# A nanobody against shikimate kinase

Our target is shikimate kinase from Spirochaetota: MDILFLTGIKHSGKSNVGRSAVELLKGTHEIDFIDSDDLVQMLLPSSIGTLREFYTLFGKAAFMDLEFQAIEKFTRNCSDRLHVLATGGGVCDNGPVVELMKSTGKIIYLAVDETVLFHRIMRGGLPPFLSAENPELSFHTLFVERNARYRQVADFMVSLSDCRSIQENAEILAKTLAELIGSEEQCREIRSEQH

Our starting nanobody, numbered sequentially along the chain like the target: QVQLQQSGGGLVQAGGSLRLSCAASGRTSSIDGVGWFRQAPGKEREFVGGIRLISGRTTYADSVRGRFTISRDDAKATVYLQMNSLKPEDTAVYYCATVVRRGGSGASGIYFIWGQGTQVTVSS

Computed backbone of the complex, before any changes:
Amino acid sequence: MDILFLTGIKHSGKSNVGRSAVELLKGTHEIDFIDSDDLVQMLLPSSIGTLREFYTLFGKAAFMDLEFQAIEKFTRNCSDRLHVLATGGGVCDNGPVVELMKSTGKIIYLAVDETVLFHRIMRGGLPPFLSAENPELSFHTLFVERNARYRQVADFMVSLSDCRSIQENAEILAKTLAELIGSEEQCREIRSEQH
Amino acid sequence: QVQLQQSGGGLVQAGGSLRLSCAASGRTSSIDGVGWFRQAPGKEREFVGGIRLISGRTTYADSVRGRFTISRDDAKATVYLQMNSLKPEDTAVYYCATVVRRGGSGASGIYFIWGQGTQVTVSS
Repeated sequence: MDILFLTGIKHSGKSNVGRSAVELLKGTHEIDFIDSDDLVQMLLPSSIGTLREFYTLFGKAAFMDLEFQAIEKFTRNCSDRLHVLATGGGVCDNGPVVELMKSTGKIIYLAVDETVLFHRIMRGGLPPFLSAENPELSFHTLFVERNARYRQVADFMVSLSDCRSIQENAEILAKTLAELIGSEEQCREIRSEQH
Repeated sequence: QVQLQQSGGGLVQAGGSLRLSCAASGRTSSIDGVGWFRQAPGKEREFVGGIRLISGRTTYADSVRGRFTISRDDAKATVYLQMNSLKPEDTAVYYCATVVRRGGSGASGIYFIWGQGTQVTVSS
């Protein structure tokens, strides 16, 4: 299994903490960081613009199909190097992608306190997926559902804290990733020696 | 398959109006939204506005908000771009586009379908 999937609710640190963790591991591993949003963007004609514009115009179902196409293409064509792939914040709703992740790698849930996530999300104003009438309740409902789903599908969970810097959270994540890489390498050596 | 046929462009003086049409044919029940885009000479294609066909919700780029209006006629499977208070900066080739999703055992087969393009020229 050469793919480590980072999952979590929007603003959990999948990209910034994940990228920093991979940089720490590059000293000892041939490892790459990929953001699935970049993979999805590469499938869009340049004129469509952003993924947010795509989602607004064509809806969630079309986005999930595009997301599946992008990740499936990557899993077929990725090199023998280790890959850490940060997924979209709603990937747990994409059943075909969840099954693909289970069959091609390990799923890591980056867990962050609800209150911290709410404040991060609201920093840019009320997002379109929250109710204007009661955004805190609307987010609570979303959080409870996604937290439960991510815990159900994930192989591992890493708790990240707003009390730590990005670098400190990245060190915690890097340690978990290194342990996972070491475990996979041991399993491959045993299987290779036994044939 | 789905095809998009455009019409309605042309030459107009600044301050004038034009209406563009984007008529869908083929398996039109498979489309969920239509976007309008434009490309001026030497520039990248940019988003103008769009409509979700189920809800009727519209969205617009800031540069055209309040001047352009998107509407639809479901019986004709046609989406319209009404352009008012046109400026020389609106001169471009305008495209409509949609995404088609195909059925099957998996949720695959996302395809972008583009109209052929319609020239709009706004003289000062």

Every structure and effect described here comes from a computational model and remains unverified by measurement.

## CDR2 and the edge of CDR3

We begin with a candidate carrying serine in place of Thr59 and glutamine in place of Gly109. The nanobody's Thr59 rests on the target's Thr56, while Gly109 grazes the target's Gln69. Predicted status of the pair: affinity roughly retained.

Ser59 only brushes Thr56, Gln109 still hardly reaches Gln69, and the nanobody's Ala107 picks up the target's Phe68. Small gains and losses may cancel. The starting design remains our template, the best so far, on which each candidate is built.

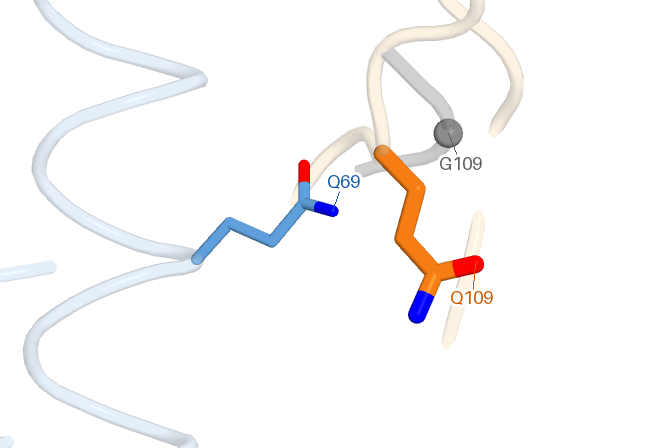
Glutamine in place of Gly109 beside the target's Gln69, with the old side chain gray, the new one orange and target residues blue, as in all the close-ups. Here and below, any dashes link polar atoms that lie close in one sampled model; a bond that most other predictions lack is treated as absent in the text.

Now take threonine in place of both Ile51 and Arg52. Ile51 just skims the target's Leu57, whereas Arg52 hydrogen-bonds to that residue's backbone and lies against Leu57 and Phe58. This variant is predicted to bind less strongly than the template.

The model cannot place it reliably. Threonine is presumably too short to supply arginine's hydrogen bond, though either replacement could be responsible.

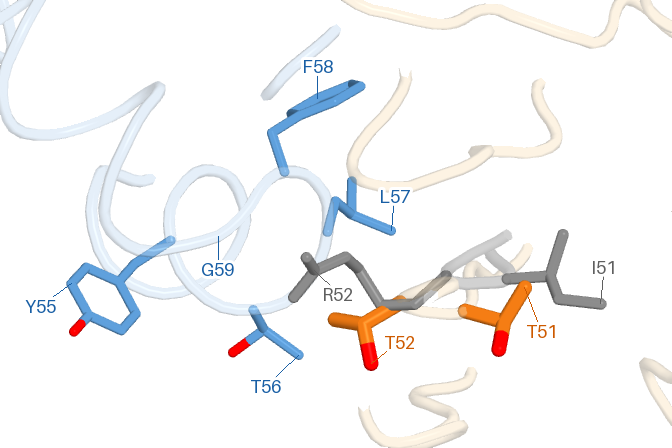
Threonine in place of Ile51 and Arg52, with target residues Tyr55 through Gly59.

Consider isoleucine in place of Thr59, whose partner on the target is Thr56. If we introduce it, we expect to see tighter binding.

Ile59 spreads across the target's Glu53, Thr56 and Leu57. The nanobody's Phe47 also gains Glu53 and its Arg57 gains Thr56, although Phe112 loses the target's Pro45. Isoleucine keeps threonine's branched shape while adding hydrocarbon, which likely covers this face of the helix better. This candidate becomes the template.

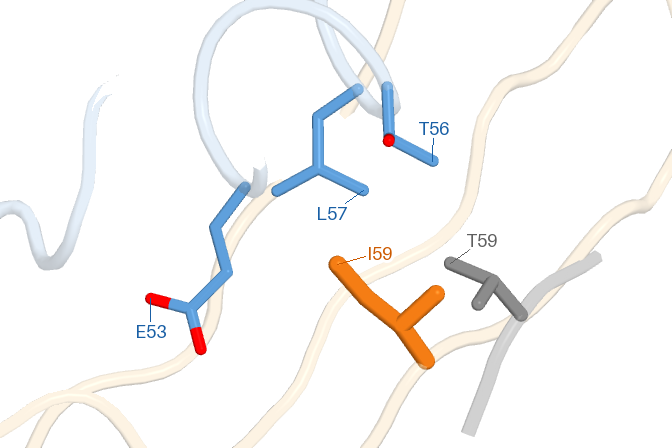
Isoleucine in place of Thr59, with the target's Glu53, Thr56 and Leu57.

## Around the target's Phe54, Leu57 and Phe58

In CDR3, we look at alanine in place of Phe112, whose ring lies against the target's Leu44, Ile48 and Phe54. The model says this replacement weakens the interface.

Ala112 holds no lasting contact, and the nanobody's Ser108 loses the target's Phe68, though Trp114 gains the target's Ser47. A methyl group probably leaves this hydrophobic patch uncovered. We keep the template.

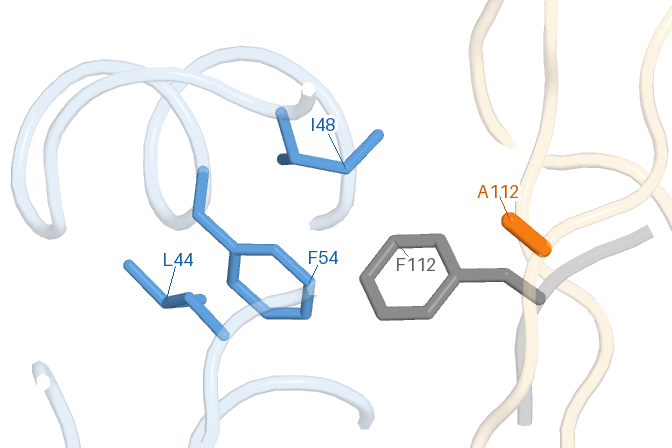
Alanine in place of Phe112, with the target's Leu44, Ile48 and Phe54.

Near the start of CDR3, we have isoleucine in place of Thr98, which only grazes the target's Phe58. According to the prediction, this variant binds worse than the template.

Ile98 is just as distant a partner for Phe58, and the nanobody's Phe112 even regains the target's Pro45. The contacts do not explain the decline.

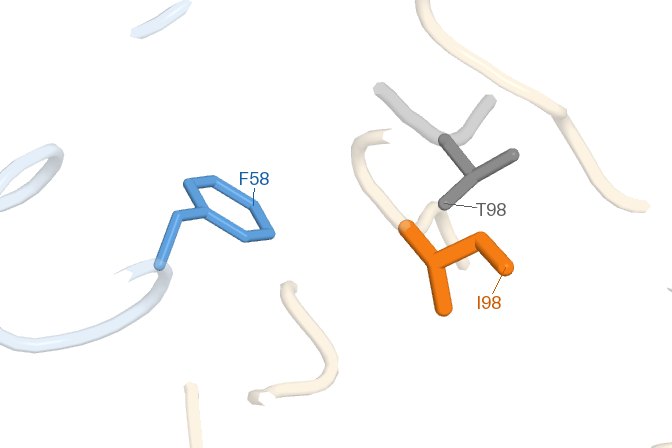
Isoleucine in place of Thr98, with the target's Phe58.

Over in CDR1, a candidate puts arginine in place of Gly33, which lightly touches the target's Leu57 and Phe58. Predicted status: affinity greatly diminished versus the template.

No dependable binding arrangement emerges. Glycine has no side chain, so it may be what lets those target residues approach closely; a long, charged arginine would intrude.

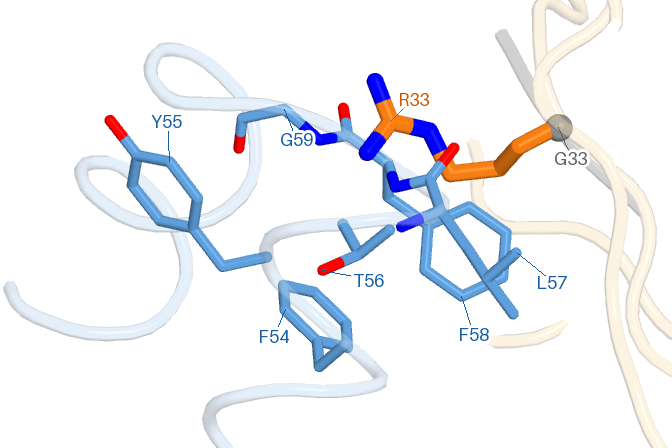
Arginine in place of Gly33, laid onto the template's pose, with target residues Phe54 through Gly59.

Back in CDR3, we pair tyrosine in place of Ser108 with tryptophan in place of Phe112. Ser108 meets the target's Phe68, and Phe112 meets its Leu44, Ile48 and Phe54. This variant is predicted to bind more strongly.

Tyr108 covers both Phe68 and Pro96 on the target. Trp112 keeps Ile48 and Phe54, gives up Leu44, and reaches Pro45 and Phe58. Broad rings suit phenylalanine and proline surfaces, so either replacement could help, and we cannot divide the credit. Both enter the template.

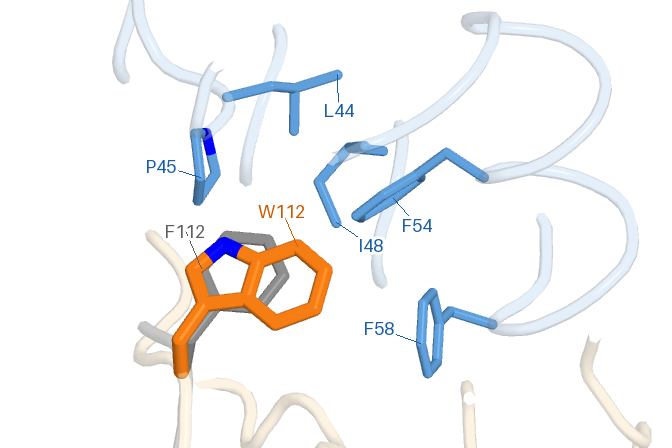
Tryptophan in place of Phe112, with the target's Leu44, Pro45, Ile48, Phe54 and Phe58.

In CDR2, take leucine in place of Gly50, which has only a glancing contact with the target's Leu57. If we introduce it, the prediction is much looser binding.

The model finds no convincing docking position. A leucine next to a leucine sounds attractive, but the target's side chain may already occupy the space that glycine leaves free.

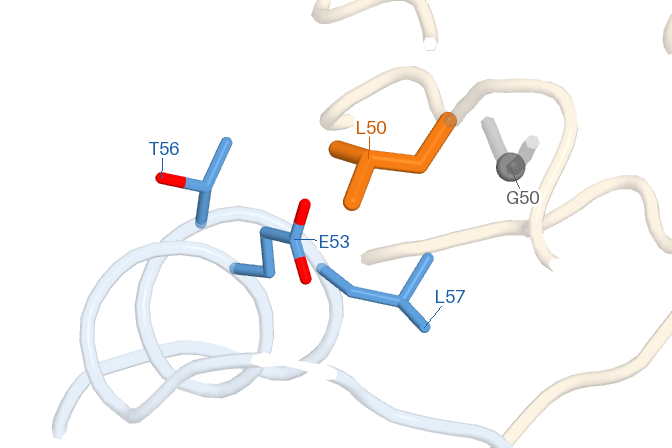
Leucine in place of Gly50, with the target's Glu53, Thr56 and Leu57.

## CDR1 and the CDR3 contact surface

Here we combine alanine in place of Gly33 with leucine in place of Ile110. Gly33 skims the target's Leu57 and Phe58. Ile110 nestles against its Phe54, Ala62 and Leu66 and makes a backbone hydrogen bond with Gln69. The model says the pair severely weakens the interface.

Both replacements are modest, yet the complex cannot be placed with confidence. Even a methyl group may crowd position 33, or leucine's different branching may fit poorly at 110; this candidate cannot tell us which.

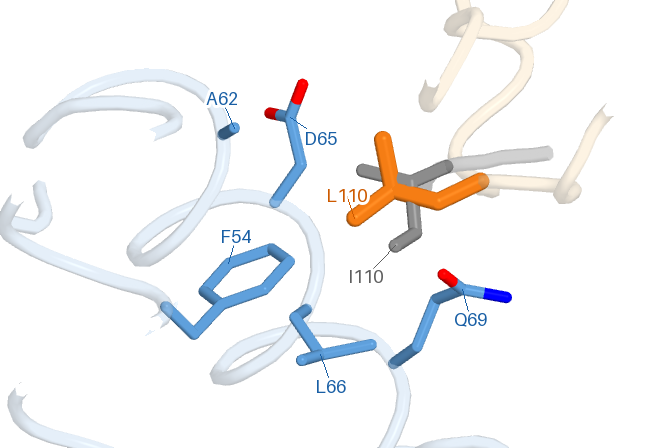
Leucine in place of Ile110, with the target's Phe54, Ala62, Asp65, Leu66 and Gln69.

Now consider valine in place of Trp112, which spans the target's Pro45, Ile48, Phe54 and Phe58. According to the prediction, this variant binds worse than the template.

Val112 retains only Ile48. The nanobody's framework also loosens: Phe37 and Arg45 lose their packing on the target's Ser47, and Glu44 loses its hydrogen bond to the target's Ser46. As with alanine, the likely lesson is that this position needs reach as well as hydrophobicity.

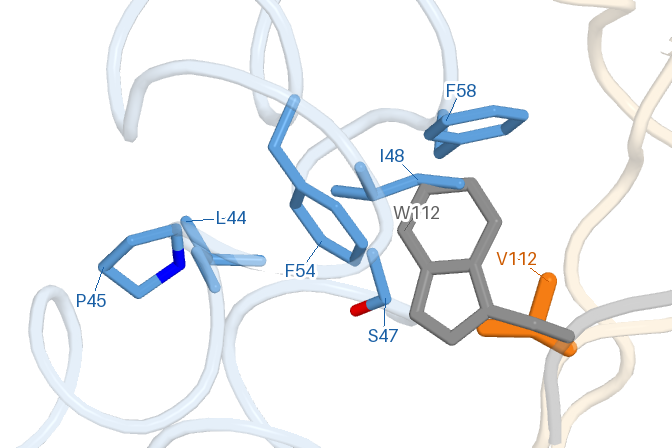
Valine in place of Trp112, with the target's Leu44, Pro45, Ser47, Ile48, Phe54 and Phe58.

Another candidate has serine in place of Gly33 and leucine in place of Trp112. Both original residues border the target's Phe58, the glycine faintly and the tryptophan as part of its broad patch. Predicted status: affinity sharply reduced.

The model settles on no trustworthy complex. Every variant with a side chain at 33 has behaved this way, which suggests crowding, but losing the ring at 112 may contribute too.

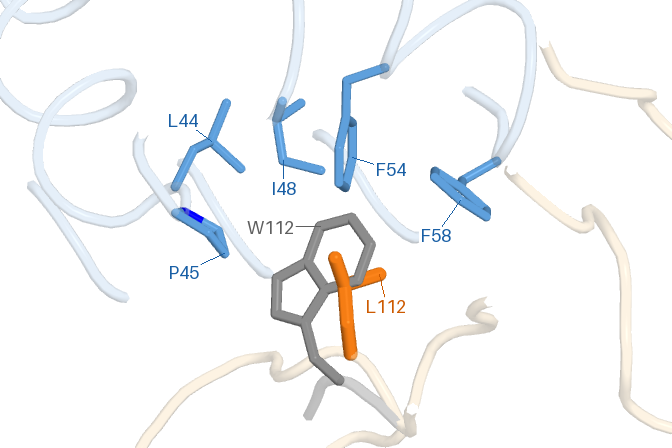
Leucine in place of Trp112, laid onto the template's pose, with the target's Leu44, Pro45, Ile48, Phe54 and Phe58.

We turn to glutamine in place of Ile110, the residue that sits against the target's Phe54, Ala62 and Leu66 and bonds with Gln69. This variant is expected to bind far less strongly.

Gln110 keeps only Leu66. The backbone hydrogen bond with Gln69 disappears, as does the bond from the nanobody's Glu44 to the target's Ser46. A flexible side chain ending in a polar amide seems a poor match for this nonpolar spot between the target's helices.

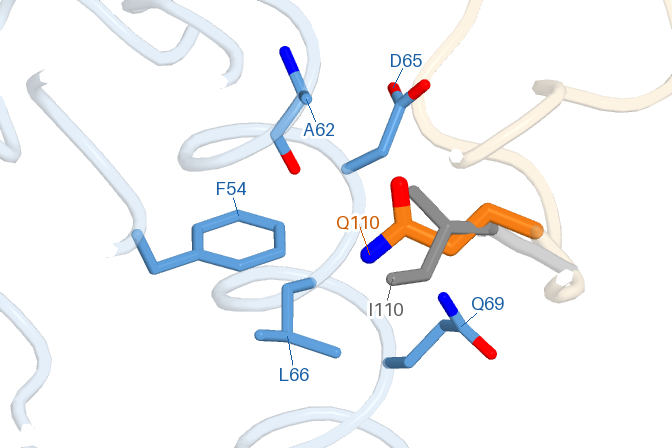
Glutamine in place of Ile110, with the target's Phe54, Ala62, Asp65, Leu66 and Gln69.

## CDR2 and the flanks of CDR3

Take histidine in place of Ile59 together with phenylalanine in place of Gly109. Ile59 covers the target's Glu53, Thr56 and Leu57, while Gly109 brushes its Asp65 and Gln69. If we introduce both, we expect much looser binding.

Phe109 does settle on the target's Phe68 and Gln69, and the nanobody's Ala107 gains Phe68. But His59 keeps only Glu53, and the nanobody's Arg57 loses Thr56. In the framework, Phe37 and Arg45 stop packing against the target's Ser47, though Arg45 gains a backbone hydrogen bond there. Lost coverage at 59 is a plausible cause, but the new ring at 109 may share the blame.

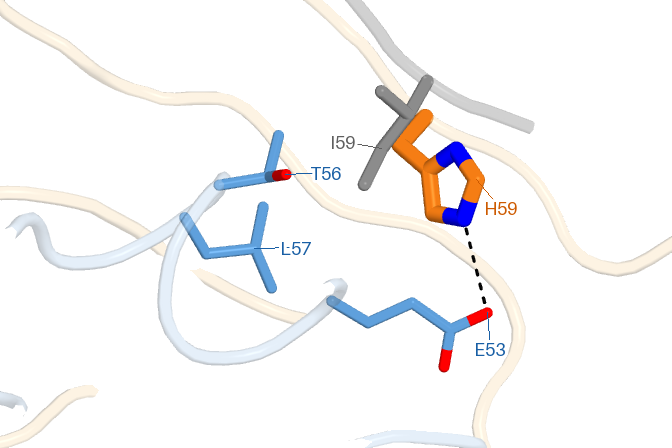
Histidine in place of Ile59, with the target's Glu53, Thr56 and Leu57.

This candidate puts leucine in place of both Gly50 and Ile51, each in faint contact with the target's Leu57. The model says the pair greatly weakens the interface.

No reliable bound position appears. Leucine at 50 already does that alone, so we learn little about position 51.

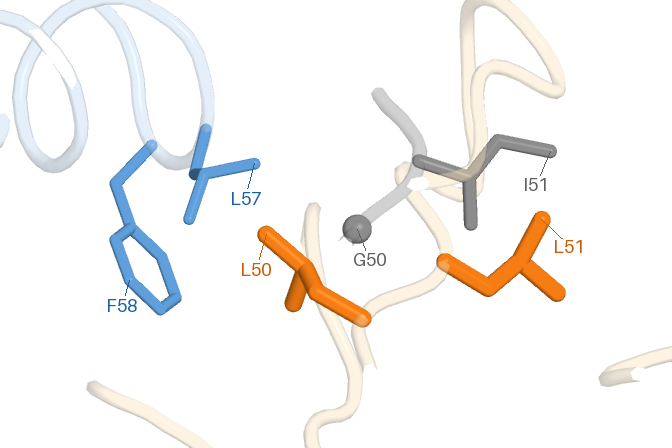
Leucine in place of Gly50 and Ile51, with the target's Leu57 and Phe58.

At the base of CDR3, we have serine in place of both Ala97 and Thr98. Ala97 makes no consistent contact with the target, and Thr98 grazes its Phe58. According to the prediction, this variant binds better than the template.

Ser97 still stays clear of the target, and Ser98 still grazes Phe58. The nanobody's Asp32 actually loses Phe58, while Phe37 and Arg45 lose their packing on the target's Ser47. The contacts do not account for the gain. The loop's base may sit more comfortably, but that is conjecture. Both serines join the template.

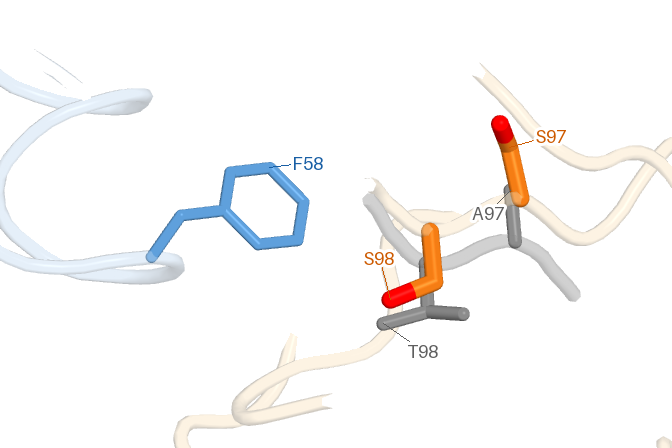
Serine in place of Ala97 and Thr98, with the target's Phe58.

Consider leucine in place of Ile59, which lies across the target's Glu53, Thr56 and Leu57. Predicted status: affinity diminished versus the template.

Leu59 touches the same residues, and the nanobody's Phe47 even gains a backbone-to-backbone hydrogen bond with the target's Ser47. Contacts alone give no explanation. Isoleucine branches closer to the backbone, which may give a snugger fit.

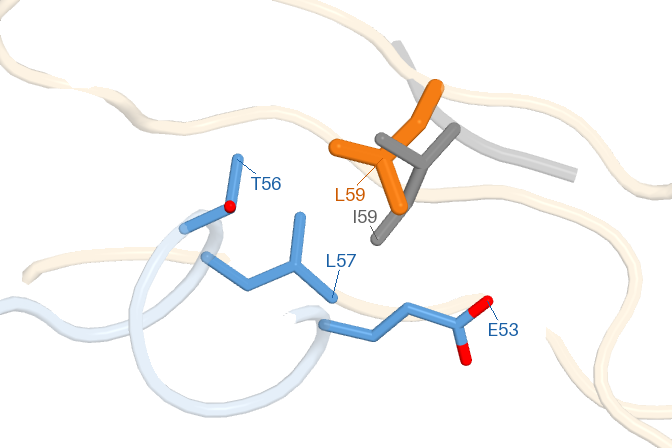
Leucine in place of Ile59, with the target's Glu53, Thr56 and Leu57.

Now we pair valine in place of Gly50 with aspartate in place of Ile59. Gly50 skims the target's Leu57, and Ile59 covers that residue along with Glu53 and Thr56. This variant is predicted to bind far less strongly.

The model cannot dock it convincingly. Valine may crowd position 50, as leucine seems to, and aspartate would bring a negative charge near the target's Glu53. Either could suffice, and the template stands.

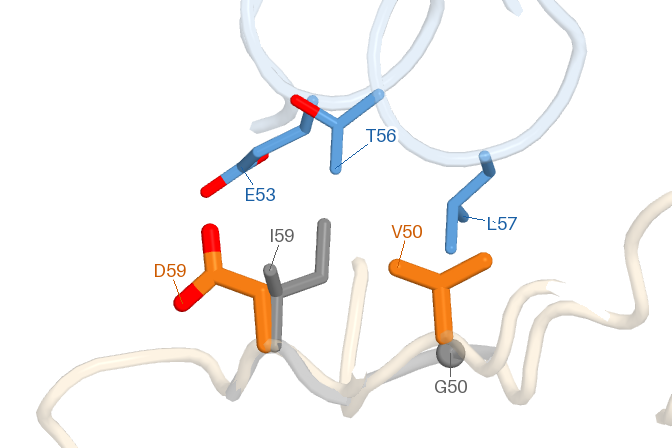
Aspartate in place of Ile59 and valine in place of Gly50, laid onto the template's pose, with the target's Glu53, Thr56 and Leu57.

## The whole interface

The best design carries Ile59, Ser97, Ser98, Tyr108 and Trp112. Its interface is modelled with confidence, and it is predicted to bind far better than the starting nanobody.

Here is its sequence: QVQLQQSGGGLVQAGGSLRLSCAASGRTSSIDGVGWFRQAPGKEREFVGGIRLISGRTIYADSVRGRFTISRDDAKATVYLQMNSLKPEDTAVYYCSSVVRRGGSGAYGIYWIWGQGTQVTVSS

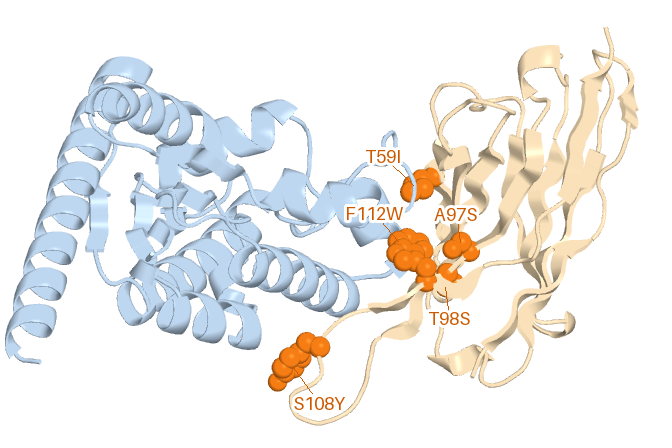
The final complex, with the target pale blue, the nanobody pale orange and the side chains that differ from the start as orange spheres.

So what does this target want? The predictions favor well-shaped hydrophobic coverage of its helices and the neighboring loop. On the nanobody, that means isoleucine at 59 across the target's Glu53, Thr56 and Leu57, and isoleucine at 110 against its Ala62 and Leu66. It means a large aromatic at 112 over the target's Pro45, Phe54 and Phe58, with tryptophan favored in company with Tyr108 on the target's Phe68 and Pro96. The serines at 97 and 98 are favored as a pair, for reasons that remain unclear.

Polar contacts frame this surface. The nanobody's Arg52 bonds to the backbone of the target's Leu57, and Arg101 forms a salt bridge with the target's Asp65. Framework residues meet the target's loop from Pro45 to Ser47. Arg52 is changed only alongside its neighbor, and Arg101 and the framework are never varied, so their individual worth is unknown.

The predictions argue against small side chains at 112, glutamine at 110, isoleucine at 98, and giving up isoleucine at 59, even for leucine. They also favor keeping Gly33 and Gly50: these hardly touch the target, yet every candidate that adds a side chain at either is predicted to bind far worse.